The target is a DUF6314 domain-containing protein from Leuconostoc.

Target sequence: MMNLKQFFSGQWDITRTITDSDKRLYATVRGTANFCHHTQNALILEEKGQVSLVDTGRNLDFTRQYIYVFDQQGMSIYFHDDITANNGLYQAYDWDDKSKQLQPRDKYLCSLDVYDAQFHLENAKTFWQNTDVVGPHKDYHVKTIFTRKNA

Starting minibinder sequence: MEEIKEFTDEELAEVVEIVKVLQPVVIIGIELELLKEGDDYYIKAKIKLEYKDRIFNDDITIKLNN

The two are predicted to dock like this:
């Protein structure tokens, strides 16, 4: 059984690309992700970095936070803003040891949009996350590569 | 009293665009709160999201130093 909390713990460099259905680069992100201890079964993720918009050339710094909770089946990601008030669950994932992937328990549907996200834990120093968003008025792909920081 | 910073329509549109890039889930509402820390200005974007017919709240903080 994979020890997911131990795997995610610590500091990571991130690179993210957002492309449209024509594979055109829409935006990039460079930054860091820090998974800090929260409770026995949870980590707080602080993601911080810079978003670059291709069309305008603008760069803006950002921060955001999530809670990762781990169990025997895999993990669940919660929104940080109000952990206790609205049960906050964003997405739950099942761990597949054969493929080394975290696969969503349910595909997210919103109106006519379909969200399909997964994680791949490539090795002790690298994982990536892919999110596909497909709907009548949008079709884009987000890929984020996490590389464990040296130090 | 220090002068309150006002944002142009262009700056607000850019912040919204960044929020959409960072949060691909359908956003049904955004509330912006101006924050100042030292000489720096930030926008805390409080984001209302729809997931499985439920409403969730998220936030993203954006620094306005570009």
């Amino acid at each position: 059984m994979m020890n997911l909390k131990q795997f995610f713990s610590g500091q990571w460099d991130i690179t993210r690309t957002i492309t449209d259905s024509d594979k055109r680069l829409y935006a990039t992100v460079r930054g860091t992700a820090n998974f800090c201890h929260h409770t026995q079964n949870a980590l707080i993720l602080e993601e911080k970095g810079q978003v670059s918009l291709v069309d305008t050339g603008r760069n803006l710094d950002f921060t955001r936070q999530y809670i990762y909770v781990f169990d025997q089946q895999g993990m669940s990601i919660y929104f940080h803003d109000d952990i206790t008030a609205n049960n906050g669950l964003y997405q739950a994932y099942d761990w597949d040891d054969k493929s080394k992937q975290l696969q969503p328990r349910d595909k997210y549907l919103c109106s006519l949009d379909v969200y399909d996200a997964q994680f791949h834990l490539e090795n002790a120093k690298t994982f990536w996350q892919n999110t596909d968003v497909v709907g009548p008025h949008k079709d884009y792909h987000v890929k984020t590569i996490f590389t464990r920081k040296n130090a | 009293m220090e002068e309150i910073k006002e944002f142009t329509d262009e700056e607000l549109a850019e912040v919204v665009e960044i929020v959409k890039v960072l949060q691909p889930v359908v956003i049904i509402g955004i509330e912006l709160e101006l924050l100042k820390e030292g000489d720096d200005y930030y926008i805390k974007a409080k984001i209302k999201l729809e997931y499985k017919d439920r409403i969730f709240n998220d936030d993203i903080t954006i620094k306005l130093n570009n």

Every structure and outcome here comes from computational prediction, and none has been checked by experiment.

## Round 1: P24L and L49D

As a result of P24L and L49D, predicted affinity drops sharply. In the incumbent, for now the starting design, loop residue P24 rests against target V133 and Y140, while L49 on strand 2 meets target F79. The variant has no reliable placement on the target. Leucine may loosen a loop that proline holds in shape, and aspartate is a poor partner for a greasy ring.

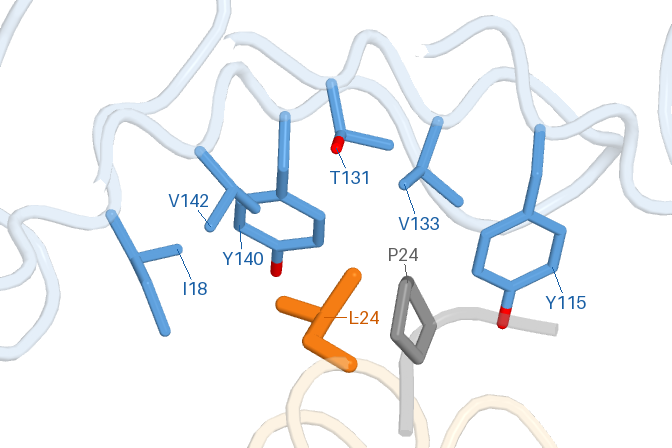
P24L near target Y115, V133 and Y140, with the old side chain gray, the new one orange and target residues blue. Each close-up shows one of several predicted models, with close polar atoms joined by dashes; the text counts only contacts that most of the models share.

## Round 2: D58N and I60S

Think of D58N with I60S as a large downgrade to predicted binding. On the binder's strand 3, D58 lies against target F79, and I60 against target F62 and R64. The edited binder cannot be positioned with confidence. Small, polar serine probably leaves uncovered the surface that isoleucine buries, though the lost charge at 58 may also matter.

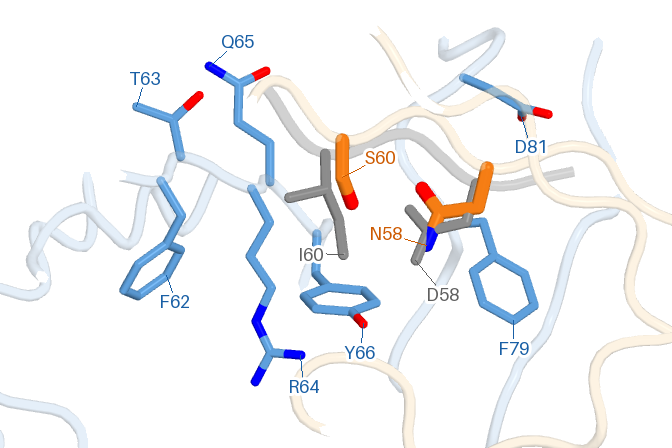
D58N and I60S near target F62, R64 and F79.

## Round 3: Q23M and P24A

Computed for Q23M with P24A: much weaker binding to the target. Binder Q23 hydrogen-bonds to target Y66, which methionine is poorly equipped to do, and alanine lacks the rigid ring of P24. Either loss could unsettle the loop, but the modelled complex is too uncertain to tell.

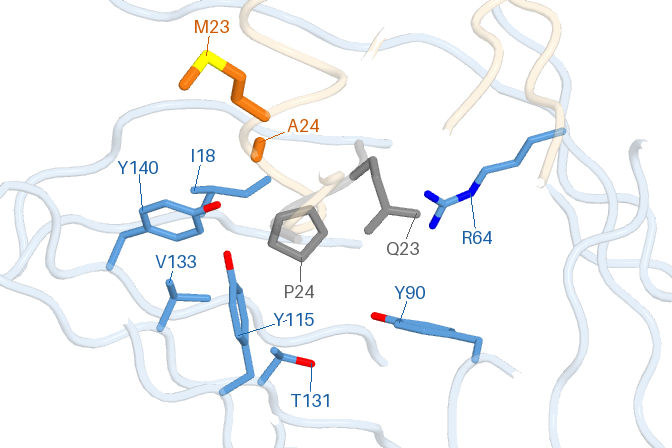
Q23M and P24A, laid onto the earlier design's pose, near target R64, Y90, V133 and Y140.

## Round 4: E14D and E17Q

In simulations of the complex, the E14D and E17Q variant is predicted to bind more favorably than the incumbent. Both positions lie on helix 1. The shorter D14 keeps the salt bridge to target R58 but no longer reaches target L60. Q17 stays against target L53 and gives up both the contact and the hydrogen bond with target Y26.

Elsewhere, binder K52 and D53 gain backbone hydrogen bonds to target Y108. Since the edited residues only lose contacts, the benefit may come from a small change in how the whole binder sits. Both edits are carried forward.

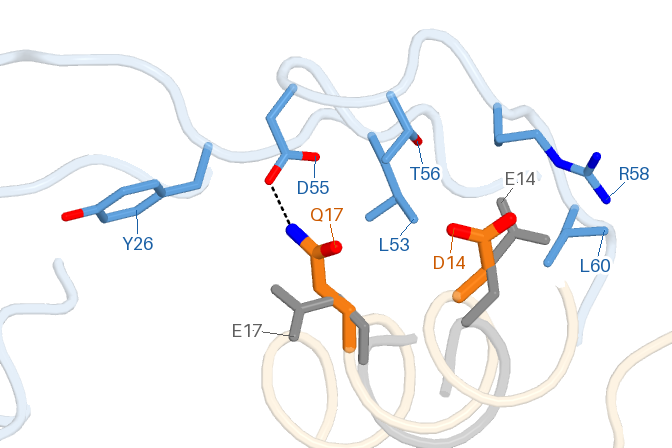
E14D and E17Q near target Y26, L53, R58 and L60.

## Round 5: L22Y and D53N

With L22Y and D53N, predicted binding strength seems far lower than for the incumbent. Binder L22 nestles against target V51 and F62, and its backbone hydrogen-bonds to target R64. Binder D53 bonds to target Y108, also through the backbone. No trustworthy arrangement emerges for the variant. Tyrosine may be too large and polar for the leucine's site, although an effect of D53N cannot be ruled out.

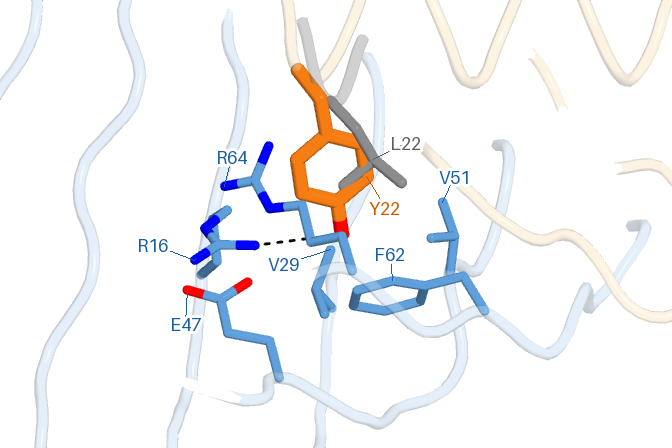
L22Y near target V51, F62 and R64.

## Round 6: E11P and T61I

Following E11P and T61I, the modelled complex is less stable. Position 11 has no lasting target contact before or after, and binder I61 keeps the backbone pairing that T61 makes with target T63. The contacts therefore do not explain the loss. Proline might disturb helix 1, since it cannot donate a backbone hydrogen bond.

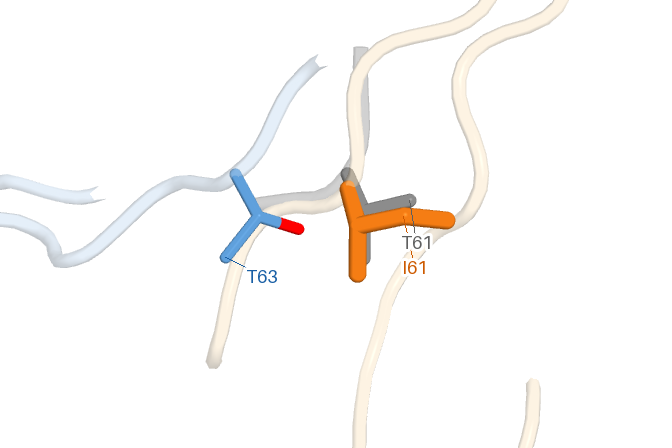
T61I beside target T63.

## Round 7: I18V and K20N

As a result of I18V and K20N, predicted affinity increases. Binder V18 covers the same hydrophobic patch as isoleucine, formed by target V51, L53 and L60. N20 brushes target K138 and Y140, whereas K20 has no steady partner. Binder D14 now reaches target L60 and the V25 backbone bonds to target K138, while binder Y51 leaves target Y108.

A smaller side chain may let the helix settle closer, and removing a positive charge may ease the approach to target K138. The two effects cannot be separated, and both edits join the incumbent.

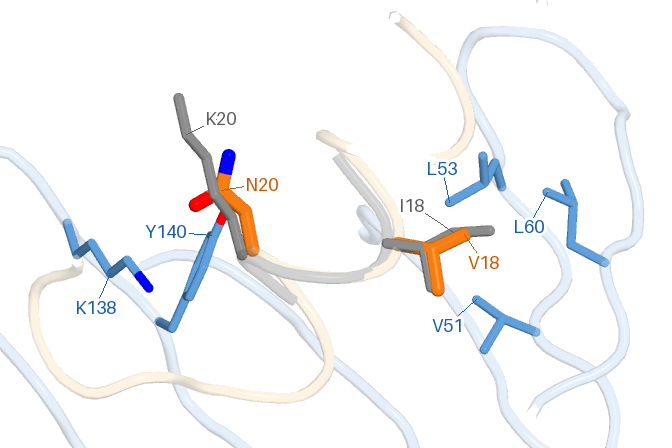
I18V and K20N near target V51, L53, L60, K138 and Y140.

## Round 8: I27D and I60Y

Think of I27D with I60Y as a major downgrade to expected binding. Binder I27 only grazes target K138, while I60 sits against target F62 and R64. An aspartate near lysine looks attractive, yet the variant finds no dependable binding position. Taken with I60S, this suggests that position 60 needs a medium-sized hydrophobic side chain.

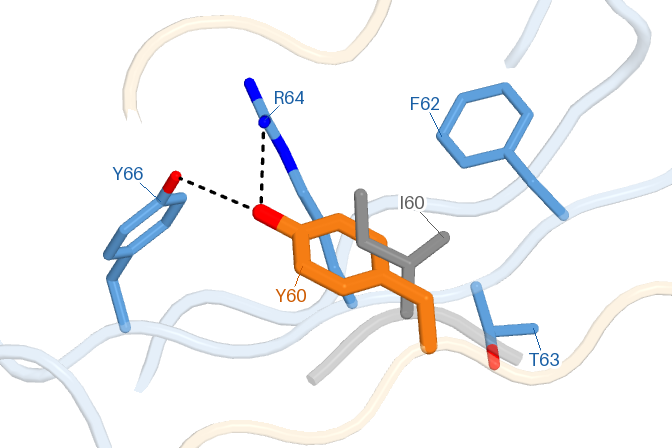
I60Y near target F62, R64 and Y66.

## Round 9: D59K and I60Y

Computed for D59K with I60Y: far weaker binding. Binder D59 lies at the fringe of target R64 and D81, so lysine could trade one charge repulsion for another. The variant's placement is again uncertain. Tyrosine at 60 is shared with the previous round, which makes crowding against target F62 and R64 the likelier cause.

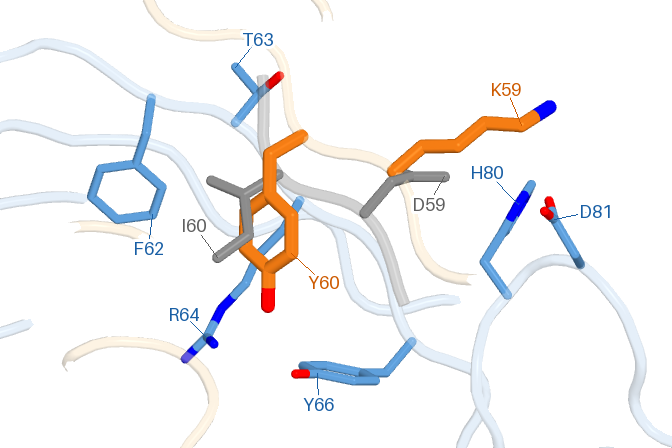
D59K and I60Y near target F62, R64 and D81.

## Round 10: V26A and I62V

In simulations, the V26A and I62V variant is expected to bind much less favorably than the incumbent. Binder V26 skims target D113 and K138, whereas A26 lies against target C110. V62 keeps isoleucine's contact with target L60.

Binder residues 24 and 25 gain backbone hydrogen bonds to target Y115, and binder K63 meets target D61. However, binder P24, Y51 and F56 lose target V133, Y90 and L89, respectively. The loop appears to shift, and the new bonds may not repay the lost hydrophobic contact.

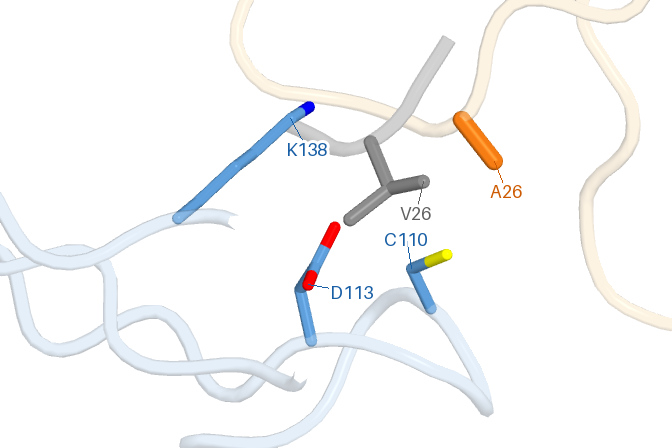
V26A near target C110, D113 and K138.

## Round 11: Q23Y and I62K

With Q23Y and I62K, predicted binding strength seems far below the incumbent's. Binder Q23 by now hydrogen-bonds to target Y90 and, through its backbone, to target K138, while binder I62 leans on target L60. The new complex is poorly defined. Tyrosine may not fit glutamine's polar niche, and lysine would bring a charge to a hydrophobic patch.

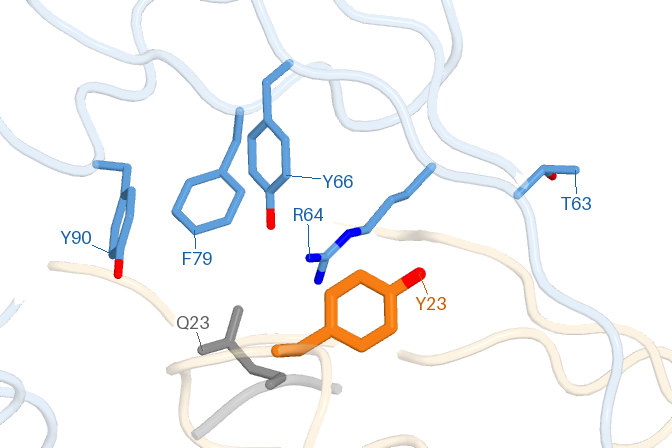
Q23Y near target R64, Y66 and Y90.

## Round 12: D58M and I60Y

Following D58M and I60Y, the predicted complex is far less stable. In this incumbent, D58 hydrogen-bonds to target Y66 as well as touching target F79, and methionine would probably forfeit that bond. No convincing pose is found. I60Y, beside target F62 and R64, now accompanies a large loss with each of its different partners, which points toward the tyrosine without isolating it.

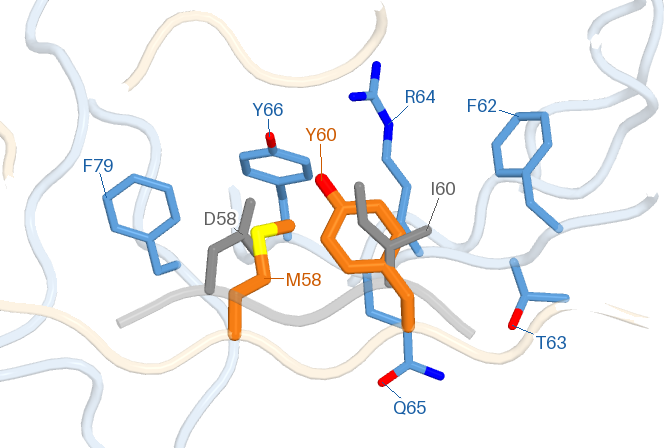
D58M and I60Y near target F62, R64, Y66 and F79.

## Round 13: Y51T and N57I

As a result of Y51T and N57I, computed affinity falls steeply. Binder Y51 lies against target Y90, but T51 manages only a glancing contact with target L89. Position 57 stays peripheral, near target F79 and now D81. Binder D58 also loses its bond to target Y66, and binder I60 parts from target F62. Threonine is probably too short to replace the aromatic contact, and strand 3 seems to loosen too.

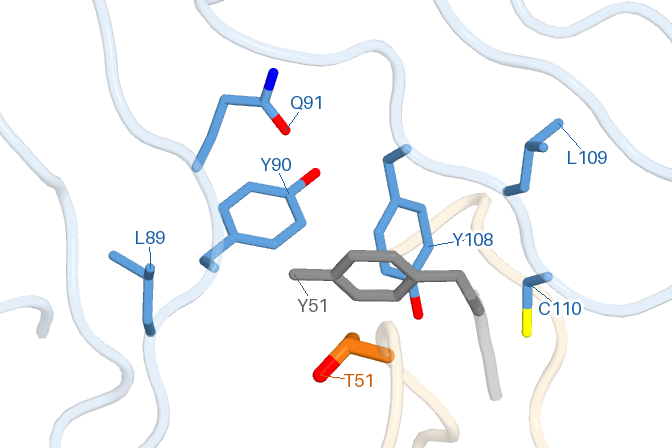
Y51T near target L89, Y90, Q91 and Y108.

## Round 14: E10R and I62F

Think of E10R with I62F as roughly neutral for predicted binding. Binder E10 has no steady contact here, while R10 touches target R58 and brings like charges together. Binder F62 keeps the contact with target L60 and adds the target's own F62. Binder V15 and V21 pick up target L60 and Y26, respectively, and binder F56 loses target L89. Extra hydrophobic contact may be offsetting the repulsion. Neither edit is kept.

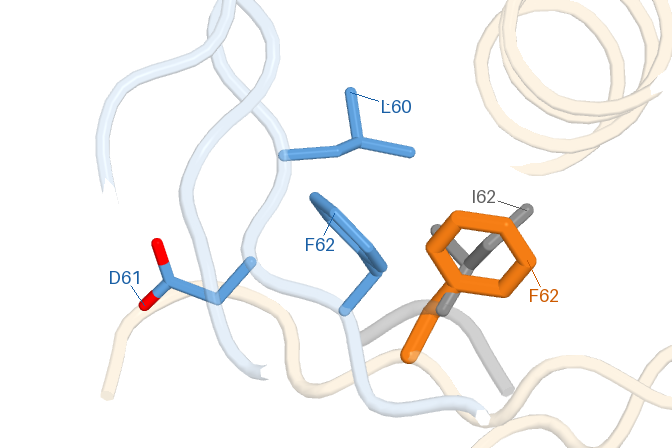
I62F near target L60, D61 and F62.

## Round 15: V25L and F56L

Computed for V25L with F56L: tighter binding to the target. Binder L25 retains valine's contact with target Y90 and its backbone bond to target K138, and it also reaches target Y115. Binder L56 stays against target F79 and G88 but lets go of target L89. Filling more of the space between the target's tyrosines is a plausible source of the gain, though F56L may contribute. Both edits enter the incumbent.

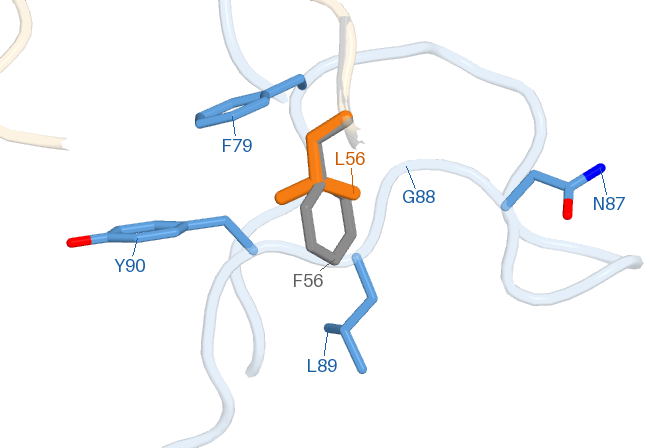
F56L near target F79, G88 and L89.

## Round 16: P24D and N57Y

In simulations, the P24D and N57Y variant is predicted to bind far less favorably than the incumbent. Binder P24 makes a backbone hydrogen bond to target K138, whereas D24 sets its charge against hydrophobic target V133. The backbone bond from binder N57 to target H80 disappears, and Y57 merely grazes target F79.

Binder Q17 and V21 gain contact with target Y26, but binder D59 nears the like-charged target D81. Binder E10 loses a salt bridge to target R58 seen in this incumbent, and binder Y51 leaves target Y90. As with leucine and alanine at 24, losing proline's rigidity may be part of the cost.

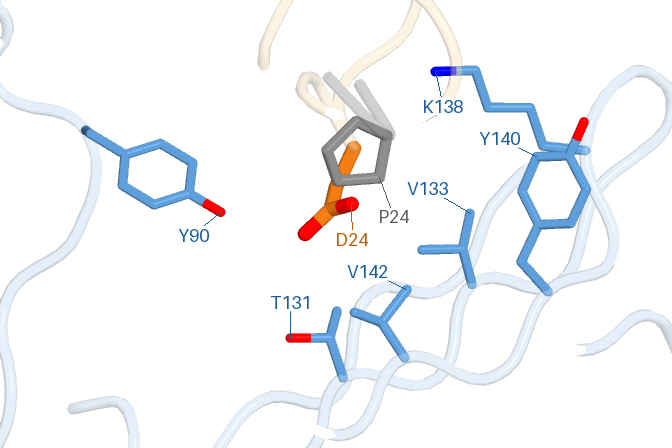
P24D near target V133, K138 and Y140.

## The resulting design

The best design is the one from round 15, carrying E14D, E17Q, I18V, K20N, V25L and F56L. It is predicted to bind far better than the start, with a confidently modelled interface.

Final sequence: MEEIKEFTDEELADVVQVVNVLQPLVIIGIELELLKEGDDYYIKAKIKLEYKDRILNDDITIKLNN

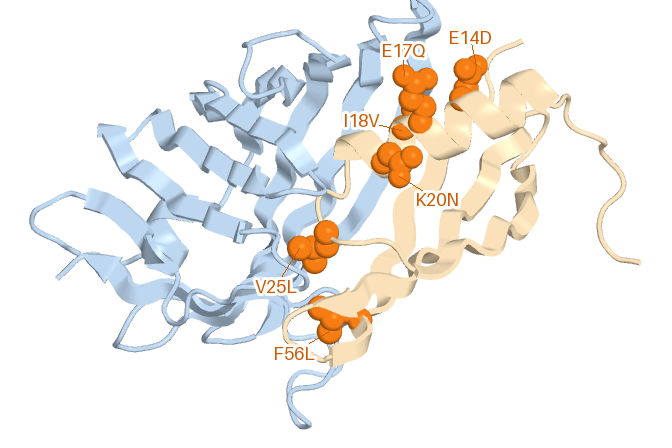
The whole final complex, with the target pale blue, the binder pale orange and side chains that differ from the start as orange spheres.

## What this target wants

Along helix 1, the predictions favor aliphatic side chains, V18 and L22, against target V51, L53, L60 and F62, with acids at binder 10 and 14 facing target R58. In the loop, they favor glutamine at 23, proline at 24 and leucine at 25. Binder L25 and the aromatic Y51 both engage target Y90 and Y115.

Binder L49, L56 and D58 gather around target F79. Strand 3 pairs with the target backbone through binder T61 and K63, and it appears to need isoleucine at 60 and a hydrophobic side chain at 62, where phenylalanine seems tolerated.

The predictions discourage replacing binder P24 or Q23, putting serine or tyrosine at 60, enlarging L22, shrinking Y51 or V26, and placing charges against hydrophobic patches. Because every edit comes with a partner, these preferences are inferences, best supported at positions 24 and 60, where different substitutions repeatedly accompany large predicted losses.